Mutating a nanobody against a DUF1934 protein

The target was a DUF1934 domain-containing protein from Alloprevotella, with this sequence: MQTVTIHTRLITNVGGQTEKIQNTFKGTWGIRDNRHLLSYNEADNGGPTHVLFDMARAELRRMGQVRSRMTFVERERVNSRYITPHGALPMQIHTHRYQAAMSELGGRLEVSYALFLTGSHVSDNKLLIEWEVLN

The starting nanobody had this sequence: QVQLVESGGGLVQPGGSLRLSCAASGFTFRYSQMNWYRQVPGQGLEWVTSIYGGGKTKYADSVKGRFTVSRDNPKSTVSLQMNSLKPEDTGVYYCMALVVSPDAEFHWGQGTQVTVSS

A model of the two together, with the target as the first chain:
Amino acid sequence: MQTVTIHTRLITNVGGQTEKIQNTFKGTWGIRDNRHLLSYNEADNGGPTHVLFDMARAELRRMGQVRSRMTFVERERVNSRYITPHGALPMQIHTHRYQAAMSELGGRLEVSYALFLTGSHVSDNKLLIEWEVLN
Amino acid sequence: QVQLVESGGGLVQPGGSLRLSCAASGFTFRYSQMNWYRQVPGQGLEWVTSIYGGGKTKYADSVKGRFTVSRDNPKSTVSLQMNSLKPEDTGVYYCMALVVSPDAEFHWGQGTQVTVSS
């Protein structure tokens, strides 16, 4: 496991309005069973976020007060659950494009997808995750 | 930090009306998508309506024509006017906000009870 700086950018379109969100975290990057693992903490969730990925797919898991698993596989619709204090909601991710690239100094993960909750379209998104090894 | 507080629930006879309110704080309200969900006894959460930052609205088929969602951006509030209420509308009504995050974070209020009964 190496210490990395992780930069996230999300461009999200909700009901015709676009928002852009950028964050920077300190986290870790490792390799397990031919897959890469990024781990970092988001201040507002109270628990870790894990991104497990390879060149074909990524899984983003939030393990705090809200628990979710988002699975990105290019041109596929993947169902999961979104766990709230009031119960579970069906969630679906429709991934349009998935691209991962990396070297020994860091990398980037780029995903465009649509999110559905309880069968209703919520948002259209472009997510960029970049990380770089700290000396 | 994010806080959503519902109010306005109660007991009403079939055919009656109620107006729910949701007071929001701790995030930039005017750009957020705000939603109403309900939990019917013995069932999971059901989406009722959404109102987007630009004011566009969407409704579940079961409530179209009877329910109207609105927002007051200066006051950071969302309202749900419920008319022609039916026993099937009975449940706990939750306000939900889509809050900006890389993986689409949803925040929920504590709920307000609506009971439609003779």

Residues are numbered sequentially along each chain, without an antibody numbering scheme. All structures and outcomes here are model predictions, untested by experiment.

The site consisted mostly of target strands and a few loops. In the starting complex, the binder's CDR1 and CDR2 met target V14, G15, Q17 and E19. CDR3 reached across to target L60, R62, Y82, L117 and V122, while the framework lay against target T84, H86 and L89. Each variant was made from, and compared with, the baseline, meaning the best design up to that point.

Variant 1. Y31H/Y52E/G54H/F106Y underperformed the starting design in silico. Binder Y31 had rested on target E19, Y52 on target V14 and G15, and F106 on target Y82 and L117, while the G54 backbone had hydrogen-bonded to target Q17. The variant could not be placed reliably, so its contacts were unknown. A charged glutamate may have suited the nonpolar V14 poorly, but no single mutation could be blamed. The baseline stood.

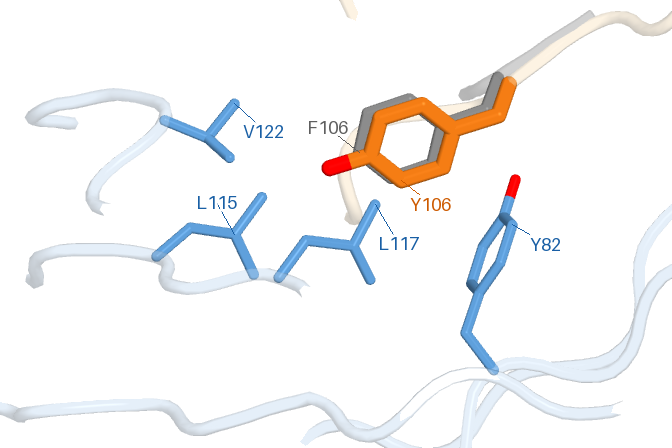
F106Y beside target Y82, L115, L117 and V122, with the old side chain in gray, the new one in orange and target residues in blue. Each close-up shows one of several predicted models, with close polar atoms joined by dashes; the text follows the consensus of the predictions, so the two can differ.

Variant 2. A104L, in CDR3, scored about level with the baseline. Alanine had only grazed target Y82 and L115, whereas leucine packed against target L10, T12 and L115. Binder P102 also gained contact with target E42, but G54 lost its bond to target Q17. These changes may have offset one another, and the mutation was not kept.

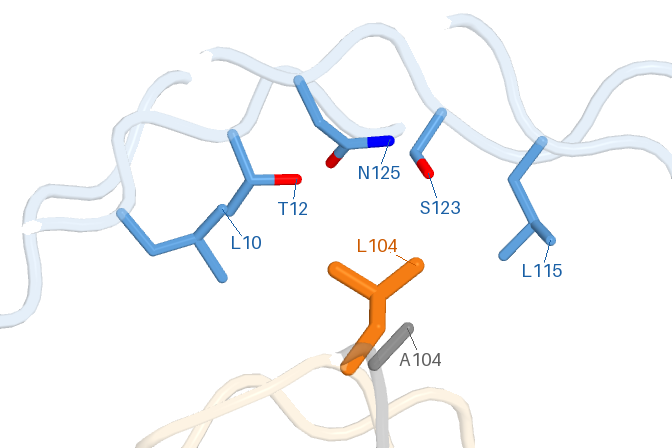
A104L with target L10, T12, L115, S123 and N125.

Variant 3. Y31R/P102S/E105P/F106Y performed much like the baseline. In CDR1, R31 added a salt bridge to target E19. In CDR3, S102 hydrogen-bonded to target D44 in place of proline's backbone bond to target Y113, P105 remained peripheral, and Y106 lay on target Y82 and L115 instead of Y82 and L117. Binder H107 and W108 gained packing, but V100 left target I21 and D103 stopped packing on target L60 and R62. Contacts seemed merely to have been traded, and the baseline was unchanged.

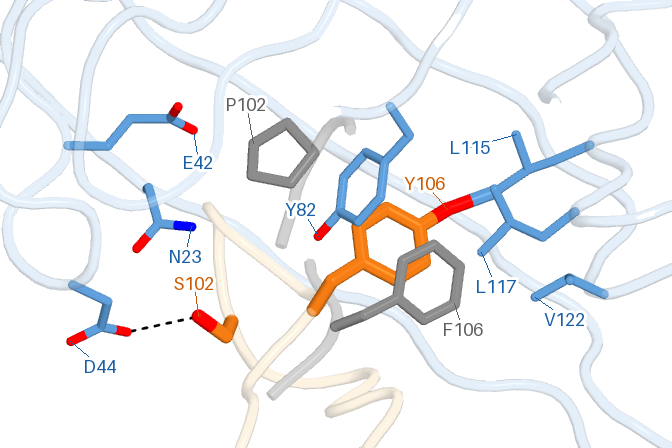
F106Y and P102S with target N23, E42, D44, Y82, L115, L117 and V122.

Variant 4. T57S made no appreciable difference to the score. Neither threonine nor serine at this CDR2 position touched the target consistently, so removing a methyl group probably mattered little. Threonine stayed.

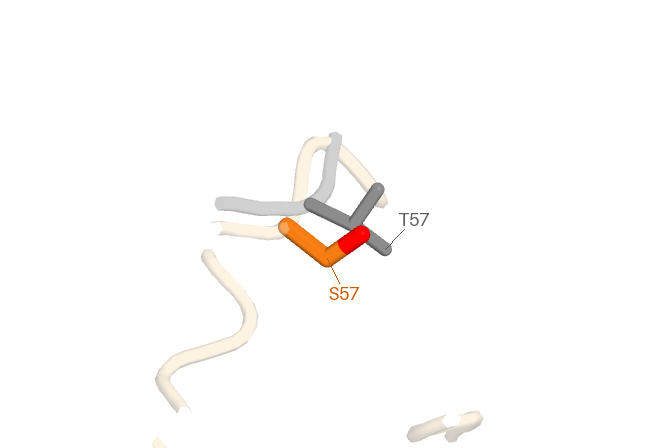
T57S, with no target residue near enough to be drawn.

Variant 5. D103E was on a par with the baseline. In CDR3, aspartate had packed on target L60 and R62 and formed a salt bridge with R62, but sat close to the like-charged target E42. The longer glutamate kept the packing and reached target M70, losing both the close approach to E42 and the salt bridge. Relief from repulsion may have been cancelled by lost attraction. It was not adopted.

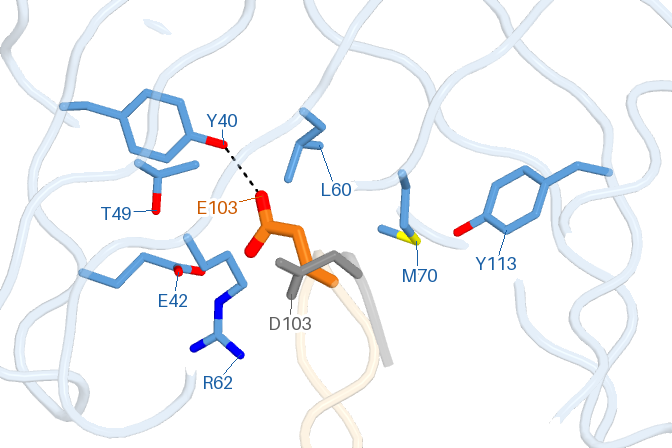
D103E amid target Y40, E42, T49, L60, R62, M70 and Y113.

Variant 6. L98Y/D103T outperformed the baseline in silico by a wide margin. At CDR3 position 98, leucine had touched target V14 and V122. Tyrosine kept these, extended to target L115 and S123, and hydrogen-bonded to S123. T103 still packed on target L60 and R62, replaced the salt bridge with a hydrogen bond to R62, and bonded through its backbone to target S68. Framework Y37 gained a bond to target T118, while binder Q33 drew away from target V14. Tyrosine plausibly filled its site better, and neutral threonine could engage R62 without repelling E42, although their contributions were not separated. This became the baseline.

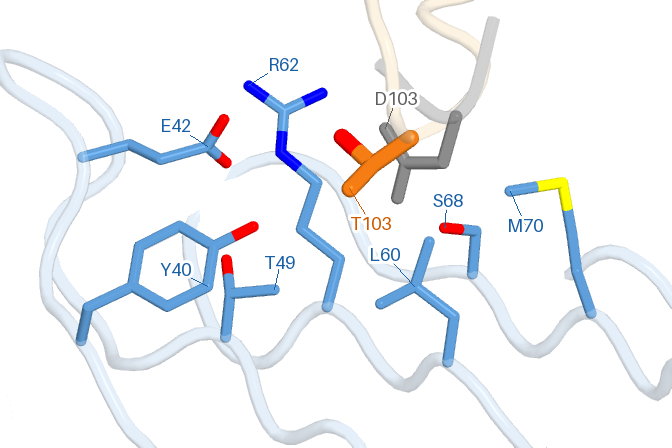
D103T amid target Y40, E42, T49, L60, R62, S68 and M70.

Variant 7. G53R/F106M scored below the new baseline. In CDR2, glycine had hardly reached target Q17, whereas arginine packed and hydrogen-bonded there and formed a salt bridge with target E19. M106 kept phenylalanine's packing on target Y82 and L117 and made a backbone bond to Y82, but lost target V122. Binder Q33 and A104 gained contacts, yet Y31 left target E19 and Y37 left target T118. The new polar contacts may have come at the expense of fit elsewhere. Both mutations were dropped.

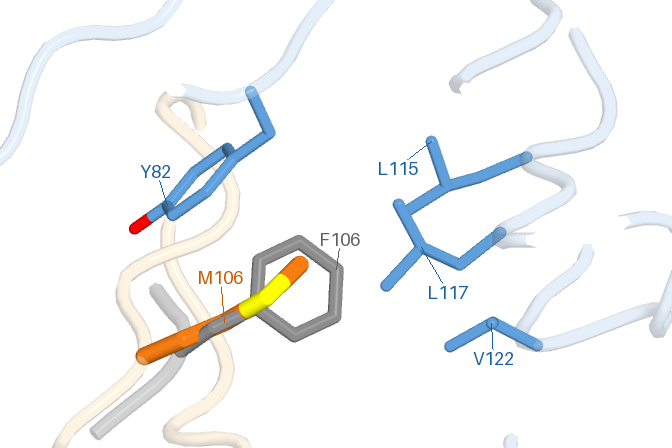
F106M with target Y82, L115, L117 and V122.

Variant 8. Y31N left the score essentially unchanged. Tyrosine had packed on target E19, which the smaller asparagine only brushed. That CDR1 contact therefore seemed to contribute little, and the baseline was retained.

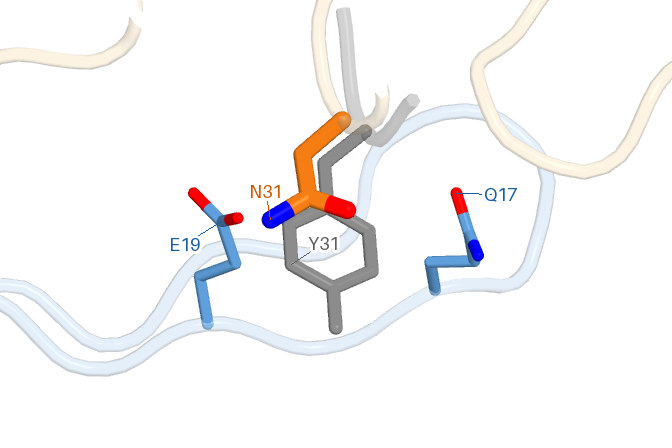
Y31N near target Q17 and E19.

Variant 9. Q33L was superior to the baseline by the score. In CDR1, glutamine had made only glancing contact with target V14, H121 and V122. Leucine packed against V122, and binder E105 gained contact with target V66. A hydrocarbon side chain probably suited the neighboring valine better than a polar amide did. L33 was carried forward.

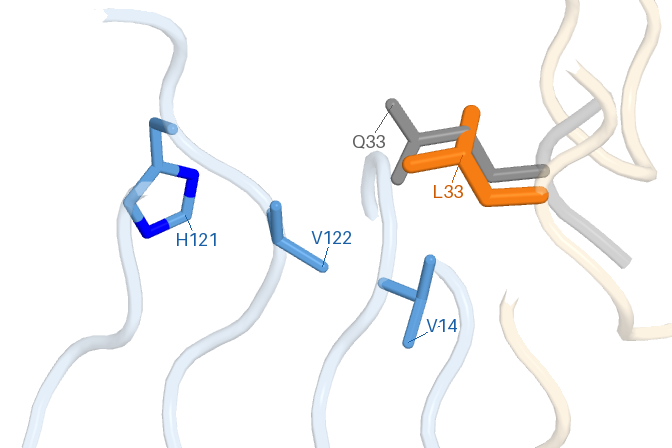
Q33L with target V14, H121 and V122.

Variant 10. Y98K underperformed in silico. Tyrosine had covered target L115, V122 and S123 and hydrogen-bonded to S123, but lysine retained only V122. Binder L33, V100 and T103 picked up packing elsewhere, while P102 lost target L127. This single mutation supported the value of Y98, presumably because a flexible, charged chain could not replace a broad ring on a largely nonpolar patch. Tyrosine stayed.

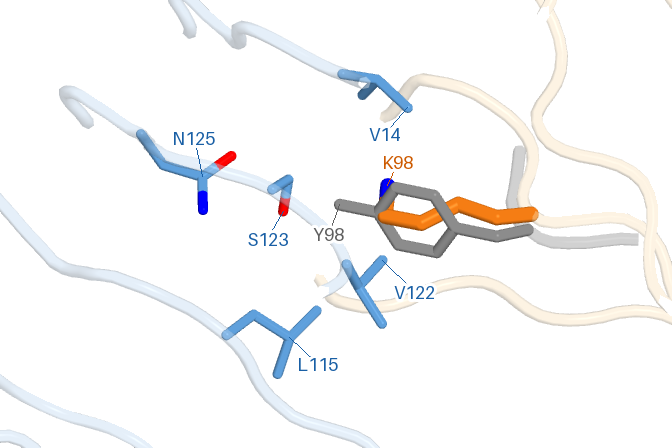
Y98K with target V14, L115, V122, S123 and N125.

Variant 11. Y52F/K58R/A104L/F106L scored above the baseline. In CDR2, F52 stayed on target V14 and G15 but gave up tyrosine's hydrogen bond to the target H121 backbone. R58 now bonded to that backbone, where lysine had scarcely made contact. In CDR3, A104 had touched target M70, whereas L104 packed among target S68, M70, Y82 and M91 and made a backbone bond to S68. L106 kept target Y82 and L117, without the former backbone bond to Y82. Binder W47 reached target T118, and P102 moved from target L127 to I21.

A104L had been neutral in variant 2, where it faced different target residues, so its value may have depended on how the rest of CDR3 sat. No mutation could be credited alone, and all four entered the baseline.

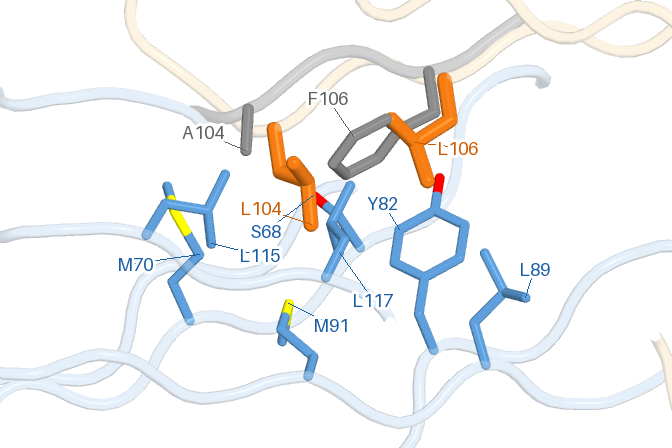
A104L and F106L with target S68, M70, Y82, L89, M91, L115 and L117.

Variant 12. Y31P outperformed the baseline in silico. Proline packed on target E19 as tyrosine had, and binder V100 lost contact with target T12, so the contacts did not explain the gain. Proline restricts the backbone and may have steadied CDR1 in a way that asparagine had not. P31 was kept.

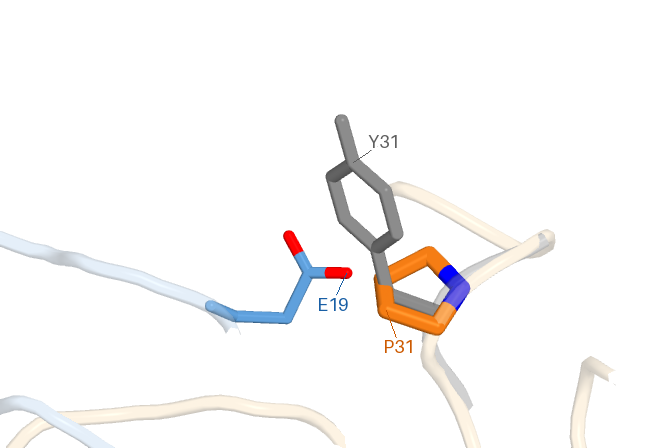
Y31P beside target E19.

Variant 13. F52R/L106Y was markedly inferior by the score. R52 hydrogen-bonded to the backbone of target H121 and V122 and still touched target G15, but lost phenylalanine's packing on target V14. Y106 kept leucine's partners, target Y82 and L117, and added a backbone bond to Y82. Binder V100 and T103 gained contacts, while P31 left target E19, G54 lost its bond to target Q17, and Y94 lost its bond to target H86. Replacing the ring over V14 with a charge may have unsettled the interface, though Y106 could have contributed. Neither was adopted.

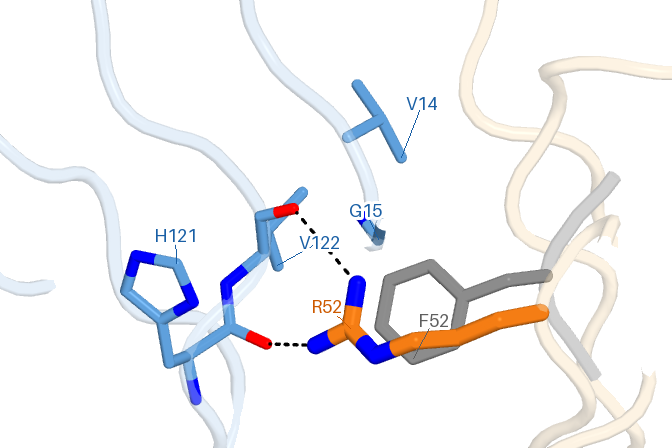
F52R with target V14, G15, H121 and V122.

Variant 14. R58K/L104A, which restored two starting residues, scored below the baseline. K58 preserved arginine's bond to the target H121 backbone. A104, however, kept only M70 of leucine's packing partners on the target, and its backbone bonded to target Y82 instead of R62 and S68. Binder V100 also lost target E19, and E105 lost target V66. The vacated space at 104 was the likelier cause, though it was not tested alone. R58 and L104 remained.

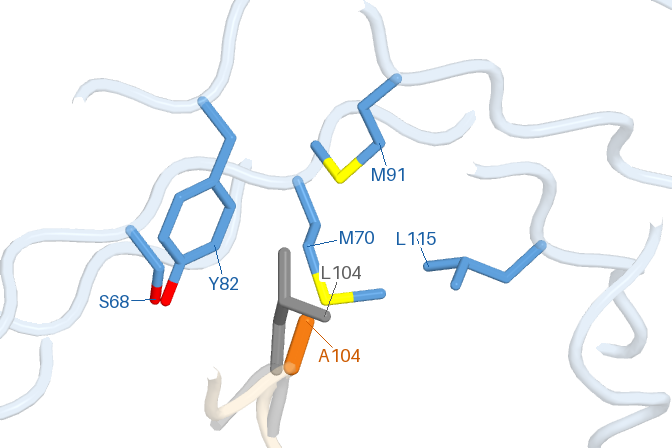
L104A with target S68, M70, Y82, M91 and L115.

Variant 15. S101E/L104R/E105P/L106V, all in CDR3, scored far below the baseline. E101, like serine, hardly touched the target. R104 abandoned the site around target M70, Y82 and M91 for target D44 and N45. P105 lost glutamate's salt bridge to target R62 and its packing on target V66, and the shorter V106 kept target Y82 but not L117. Despite new contacts for binder Y98 and T103, the latter lost its hold on target L60 and R62, and G54 lost its bond to target Q17. A charge in a hydrophobic site, together with a backbone-constraining proline, may have rearranged the loop. The baseline stood.

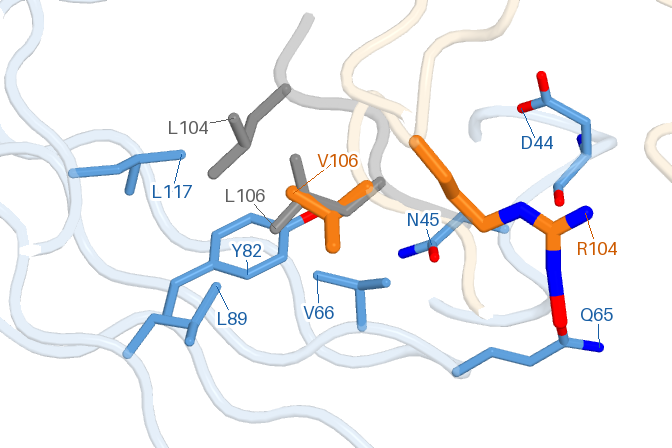
L104R and L106V, with the old binder laid onto the new pose, and target D44, N45, Q65, V66, Y82, L89 and L117.

The best design overall was variant 12, carrying Y31P/Q33L/Y52F/K58R/L98Y/D103T/A104L/F106L. It far outperformed the starting nanobody in silico, and its interface was predicted with confidence. Its sequence was: QVQLVESGGGLVQPGGSLRLSCAASGFTFRPSLMNWYRQVPGQGLEWVTSIFGGGKTRYADSVKGRFTVSRDNPKSTVSLQMNSLKPEDTGVYYCMAYVVSPTLELHWGQGTQVTVSS

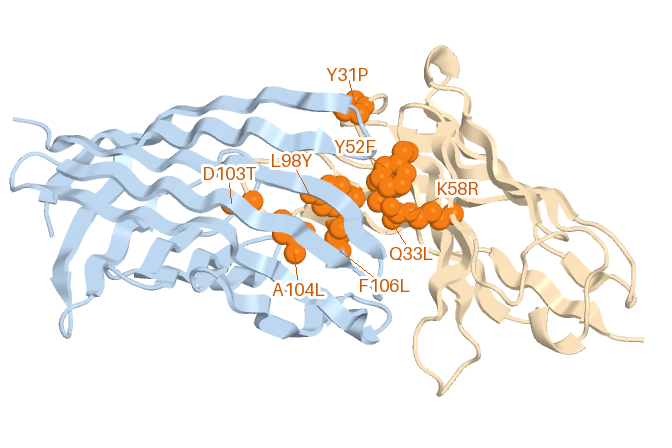
The final complex, with the target in pale blue, the binder in pale orange and side chains that differ from the start as orange spheres.

The predictions favored a binder that covered this target's nonpolar patches and placed hydrogen bonds around them. Single mutations supported tyrosine at 98 against target L115, V122 and S123, leucine at 33 against target V122, and proline at 31. Combined mutations pointed, less firmly, to neutral threonine at 103 beside target R62, leucine at 104 among target M70, Y82 and M91, an aromatic ring at 52 over target V14, and leucine or phenylalanine at 106 on target Y82 and L117. Binder E105 paired with target R62, R58 bonded to the target H121 backbone, and framework Y37, L45, Y94 and W108 held the surface around target H86 and L89.

The predictions disfavored lysine at 98 and, within combinations, a charge at 52 or arginine or alanine at 104. Arginines that formed salt bridges to target E19 appeared only in variants that brought no gain, and new polar contacts generally did not help when established packing was lost with them.